Mutating a minibinder against a response regulatory domain

The target was a response regulatory domain-containing protein from Bacteroidota.

Target sequence: MKKINSLYVIDDDRIYHFLLKNLFKQNGIDVKTSFFSNGHEAIEALRKDKAGDDVPDLILLDVNMPIMNGWQFLEEYTRLKEMLPKSSVIYMISSSNDIVDINKAKGYNTIVKDYFLKPICKEDLDKIFVAGLS

Starting binder sequence: NLEGDEGLSEEEKRERRQLVRDIARLVVKFILAGGKGWRFFRIARPIVAAEFSEAYAELFERNVAEMLREAQ

Co-folded model of the target and the binder:
Amino acid sequence: MKKINSLYVIDDDRIYHFLLKNLFKQNGIDVKTSFFSNGHEAIEALRKDKAGDDVPDLILLDVNMPIMNGWQFLEEYTRLKEMLPKSSVIYMISSSNDIVDINKAKGYNTIVKDYFLKPICKEDLDKIFVAGLS
Amino acid sequence: NLEGDEGLSEEEKRERRQLVRDIARLVVKFILAGGKGWRFFRIARPIVAAEFSEAYAELFERNVAEMLREAQ
């Protein structure tokens, strides 16, 4: 059974960062979490980790962000992951269930494991963290 | 002054009230968009209560109710 030890949250909404941090705490989820406000910051963090010690087990990826959106992050990550010592499980999150975005996410099914509606709730956390354990 | 404000500066109190209001605004945004918005309200309220106080959780509720009325 694999334990999830590390997580990136990539989302431009700092209020949502606060809520997720506390939602994890209230649900007994003890995971090293790094918060990024756009895809570019997260990509740079992955690039600068020469030893790979900080490559996350999970990435929660917002779709709509300034500078580098979720789709642009996925393009860069696809290239970068071949240089990383391990892969991260990616879940996308979005504020709408737009069928265009859902279908686009299916095109990344080798990288993106699932797509959730924002806001993430306890049921979503159970799927993310229980499934990650199996 | 609300419960939990003891020892806080006026600036700290304003920041806390603003944060609680920003949380309410985000919750209302998701309620008006449909879907899981009311579930998010139920997630946020205990967080506000735990991080600040029950009085702040009640303020959060009033902020949400006011913002929803203004949206009509």

All structures and binding outcomes here were predicted by computation, and none was measured.

Trial 1 introduced R39W in the binder's second helix, where Arg39 only grazed target Cys121. The predicted consequence was weakened binding. Trp39 lay against Cys121 and binder Lys36 reached target Pro119, but binder Ile43 lost Cys121 and binder Phe30 lost target Ser95. The bulky indole may have made its contact at its neighbors' expense.

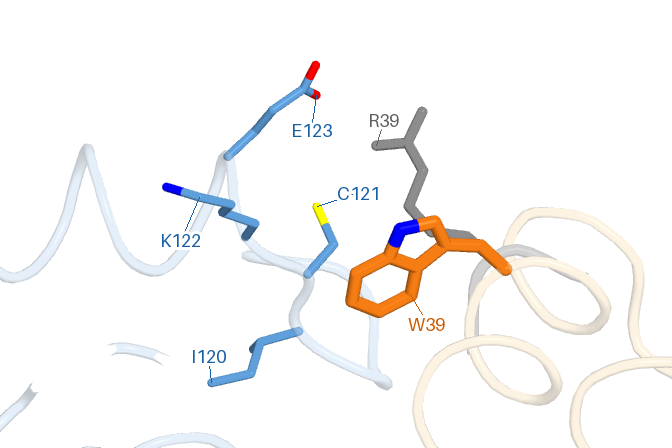
R39W, with the old side chain in gray, the new one in orange, and target Ile120, Cys121, Lys122 and Glu123 in blue. Only one of the repeated predictions is pictured each time, with dashes for its possible hydrogen bonds; the discussion ignores those that don't recur across predictions.

Trial 2 made F52W in the second helix, where Phe52 rested against target Phe18. Taken alone, this variant was predicted to bind about as tightly as the working design, still the starting sequence. Trp52 met the same Phe18, so the larger ring apparently added nothing, and it was not kept.

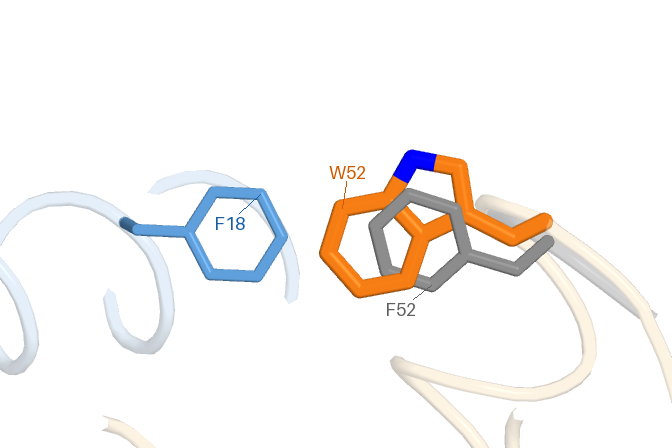
F52W beside target Phe18.

Trial 3 placed A65R in the third helix, where Ala65 had no lasting contact with the target. The computed effect on binding was neutral. Arg65 found no steady partner either, probably because it lay too far from the interface, and alanine stayed.

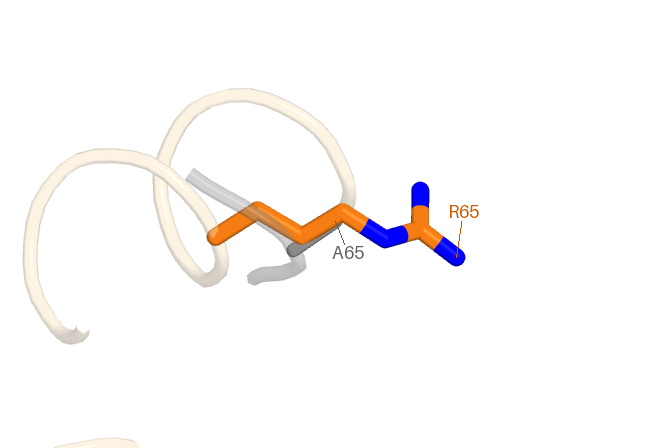
A65R, with no target residue near enough to be drawn.

Trial 4 combined D22N/I23L in the first helix. Asp22 had touched target Ile15, and Ile23 had sat against target Ile15, Phe18 and Leu19. The modelled consequence was weaker binding. Asn22 kept Ile15, but Leu23 lost Phe18, while binder Leu26 came away from target Tyr16 and binder Ile47 from target Leu19. Altered branching at position 23 may have loosened this hydrophobic cluster, though the lost charge at 22 could also have mattered.

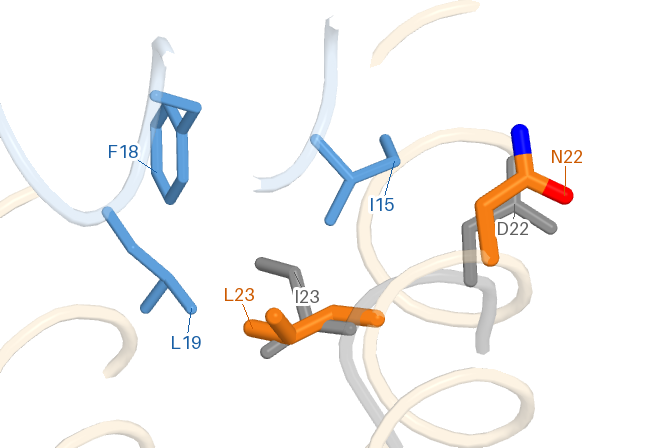
D22N/I23L with target Ile15, Phe18 and Leu19.

Trial 5 made I47A in the second helix, where Ile47 spanned target Phe18, Leu19, Asn22 and Leu23. On its own, the mutation was expected to give looser binding than the working design. Ala47 reached only Phe18 and Asn22, and binder Leu19, Leu26 and Ile43 lost target Phe18, Tyr16 and Cys121, respectively. A methyl group seemed too short to cover the target's leucines and support the surrounding packing.

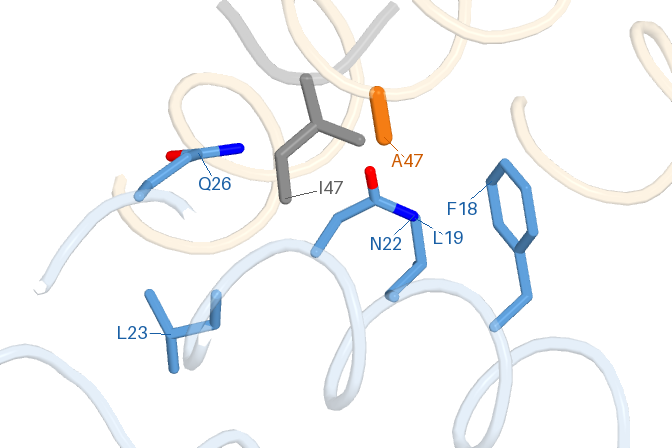
I47A with target Phe18, Leu19, Asn22, Leu23 and Gln26.

Trial 6 tested D22F at the first-helix aspartate that touched target Ile15. Its effect on predicted binding was detrimental. Phe22 still touched Ile15, so the contacts did not explain the decline. The position may suit a small, charged side chain better than a large hydrophobic ring.

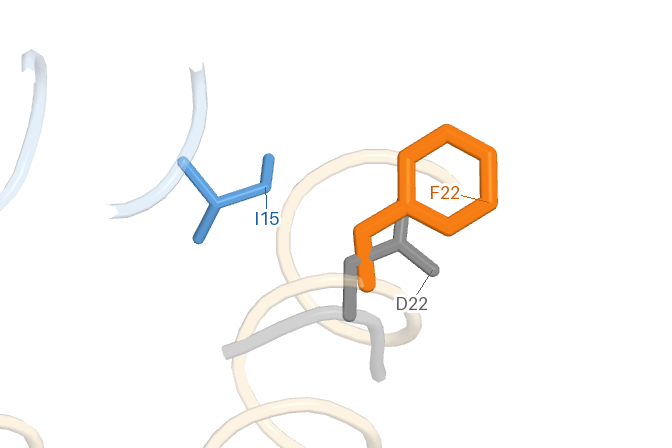
D22F beside target Ile15.

Trial 7 made F52R, replacing the binder ring that lay against target Phe18. The consequence was a drop in predicted binding. Arg52 held no stable contact with the target, which suggested that a flexible, charged side chain could not stand in for an aromatic surface here.

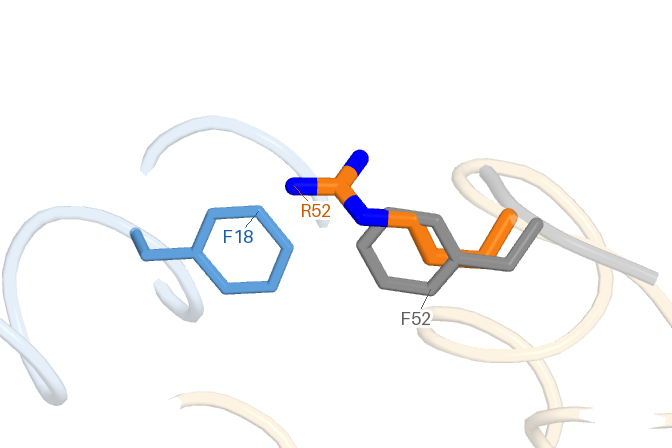
F52R beside target Phe18.

Trial 8 paired D22E/I23K, changing the aspartate beside target Ile15 and the isoleucine against target Ile15, Phe18 and Leu19. This variant was predicted to bind far less tightly than the working design. No reliable bound arrangement emerged, so new contacts could not be read. Burying a lysine charge among hydrophobic residues was a plausible cause, but neither mutation was tested separately.

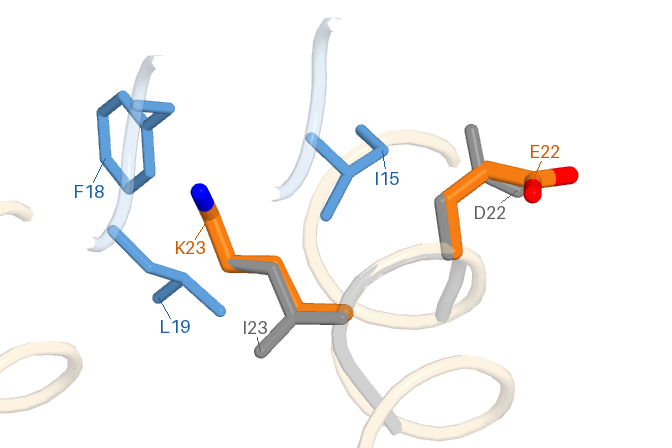
D22E/I23K laid onto the earlier design's pose, with target Ile15, Phe18 and Leu19.

Trial 9 introduced I43M/A44W in the second helix. Ile43 had contacted target Leu23 and Cys121, while Ala44 scarcely reached target Leu19. The computed effect on binding was strongly detrimental, and the binder could not be placed with confidence. Tryptophan may have overfilled the space at position 44, although methionine could have shared the blame.

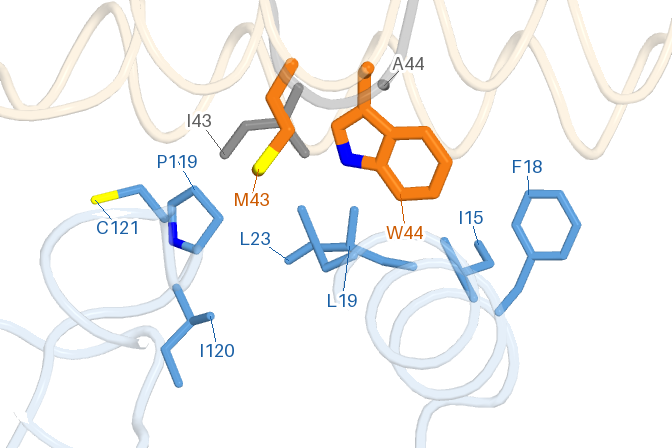
I43M/A44W with target Ile15, Phe18, Leu19, Leu23, Pro119, Ile120 and Cys121.

Trial 10 combined L19S/I47M. Binder Leu19, in the first helix, had leaned on target Phe18, and Ile47 had covered target Phe18, Leu19, Asn22 and Leu23. The predicted consequence was greatly weakened binding, with no dependable model of the complex. A small polar serine and a more flexible methionine may together have undone the packing around Phe18.

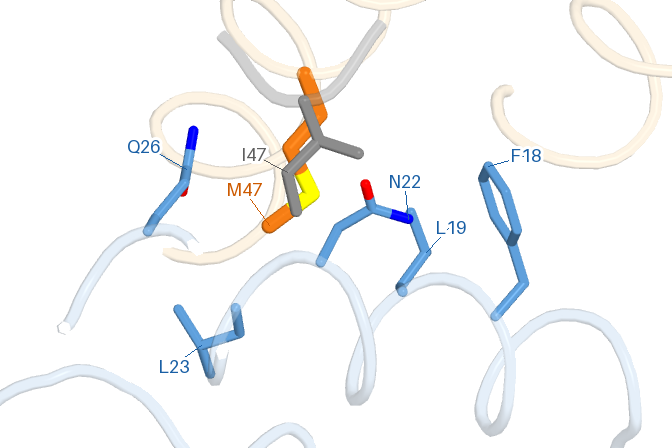
I47M with target Phe18, Leu19, Asn22, Leu23 and Gln26.

Trial 11 made R39E in the still unchanged starting sequence, at the arginine that skimmed target Cys121. Taken alone, this variant was predicted to bind more tightly than the working design. Glu39 settled against Cys121, and binder Lys36, in the nearby loop, gained a hydrogen bond to the backbone of target Pro119. Tryptophan had also reached Cys121 and removed the positive charge, so neither change seemed sufficient. The carboxylate may instead have helped position Lys36 without crowding its neighbors. R39E was carried forward.

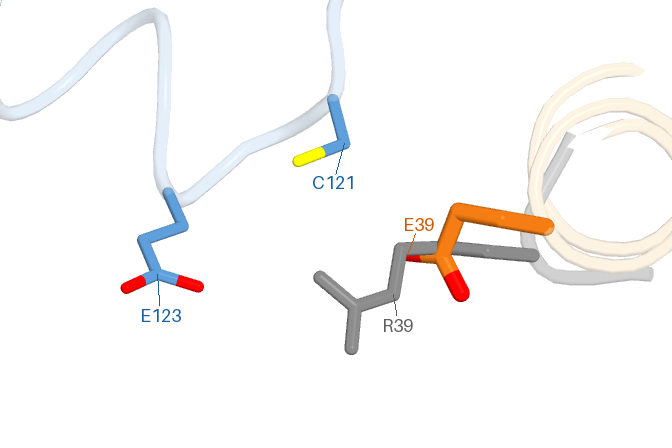
R39E with target Cys121 and Glu123.

Trial 12 tested L26Q in the first helix, where Leu26 now lay against target Asp13, Ile15 and Tyr16. The modelled effect on binding was unfavorable. The glutamine formed a hydrogen bond to Asp13 and kept Ile15 but lost Tyr16. Binder Ile23 also lost target Leu19, while binder Glu39 gained target Pro119. The new hydrogen bond apparently did not repay the lost hydrophobic packing.

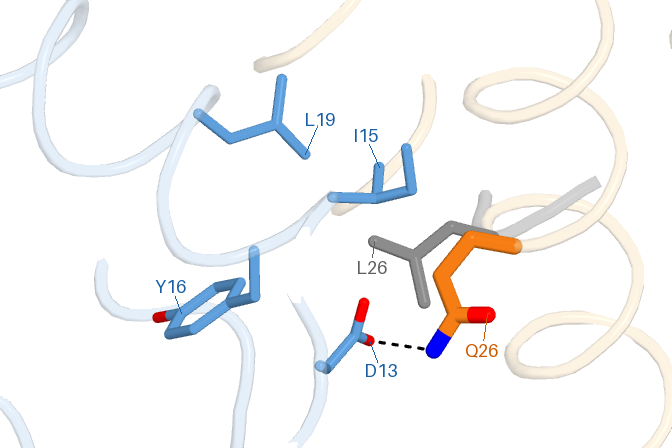
L26Q with target Asp13, Ile15, Tyr16 and Leu19.

Trial 13 paired I47R/E51F in the second helix. Ile47 had sat among target Phe18, Leu19, Asn22 and Leu23, and Glu51 had touched Phe18 and Asn22 and formed a salt bridge with target Lys25. The computed consequence was much weaker binding, and the binder's placement became uncertain. The pair put a charge at a largely hydrophobic site and removed the acid of the salt bridge, and either could have been costly.

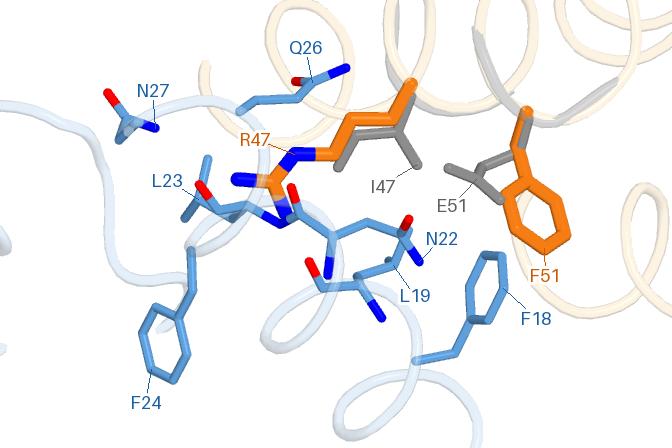
I47R/E51F laid onto the earlier design's pose, with target Phe18, Leu19, Asn22, Leu23, Phe24, Gln26 and Asn27.

Trial 14 made A44V at the second-helix alanine that only just reached target Leu19. By itself, the mutation was expected to give tighter binding than the working design. Val44 made a full contact with that leucine, although binder Leu19 lost target Phe18 and binder Phe30 lost target Ser95. Valine probably filled a small gap, one that the tryptophan in trial 9 may have been too large to fit. A44V joined R39E in the working design.

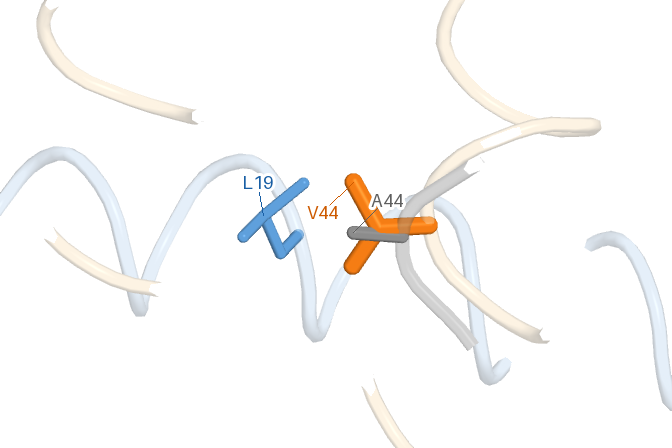
A44V beside target Leu19.

Trial 15 placed A65E in the third helix, where Ala65 still had no persistent target contact. The effect on predicted binding was neutral. Glu65 made no such contact either and was not kept. With both charges tolerated, the position appeared to matter little to the interface.

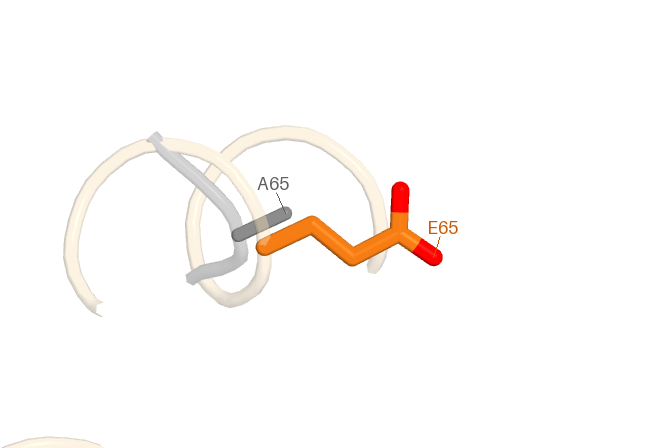
A65E, with no target residue close enough to be shown.

Trial 16 combined I43L/F60Y. In the working design, Ile43 touched target Cys121, and Phe60, in the third helix, had no steady partner on the target. The predicted consequence was strengthened binding. Leu43 bridged target Leu23 and Cys121, binder Phe30 gained target Tyr16, and Tyr60 stayed off the interface. Leucine's shape may have fitted better beside Val44, but an indirect contribution from Tyr60 could not be excluded. Both mutations were kept.

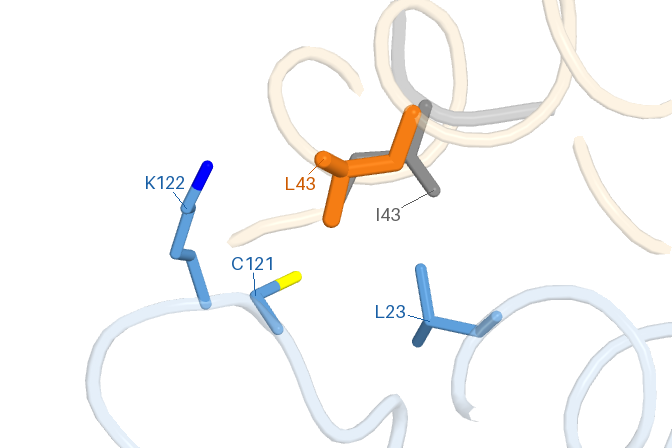
I43L with target Leu23, Cys121 and Lys122.

The best design overall carried R39E/I43L/A44V/F60Y. It was predicted to bind far better than the starting design, and its interface was modelled with confidence.

Final binder sequence: NLEGDEGLSEEEKRERRQLVRDIARLVVKFILAGGKGWEFFRLVRPIVAAEFSEAYAELYERNVAEMLREAQ

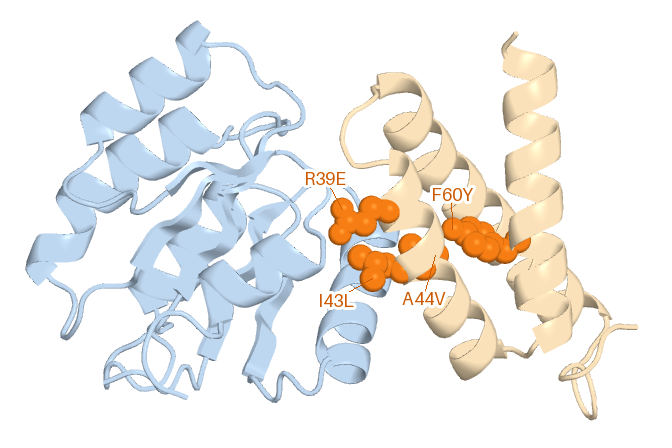
The whole final complex, with the target in pale blue, the binder in pale orange and the side chains that differ from the start as orange spheres.

The predictions favored closely fitted hydrophobic side chains over the target helix bearing Ile15, Tyr16, Phe18, Leu19 and Leu23. Binder Ile23, Leu26 and Ile47 supplied aliphatic packing, with a modest valine at 44 and an aromatic ring, phenylalanine or tryptophan, at 52. Leu43, tested only alongside Tyr60, linked this surface to target Cys121. Binder Phe30 and Phe40, never mutated, joined target Tyr16 to the loop around Pro119.

Around that core, the favored design used charged residues. These were aspartate at binder position 22, glutamate at 39 beside target Cys121, and glutamate at 51 paired with target Lys25. Binder Lys36, also never mutated, ended with hydrogen bonds to the backbone of target Leu117 and Pro119 and a salt bridge to target Asp124.

The predictions argued against large rings at binder positions 22 and 39, alanine at 47, glutamine at 26 and arginine at 52, while a charge at 65 gained nothing. The largest predicted losses came from paired mutations that included a positive charge at 23 or 47, tryptophan at 44, or serine at 19 with methionine at 47. Overall, they favored keeping the core nonpolar and adjusting its shape in small steps.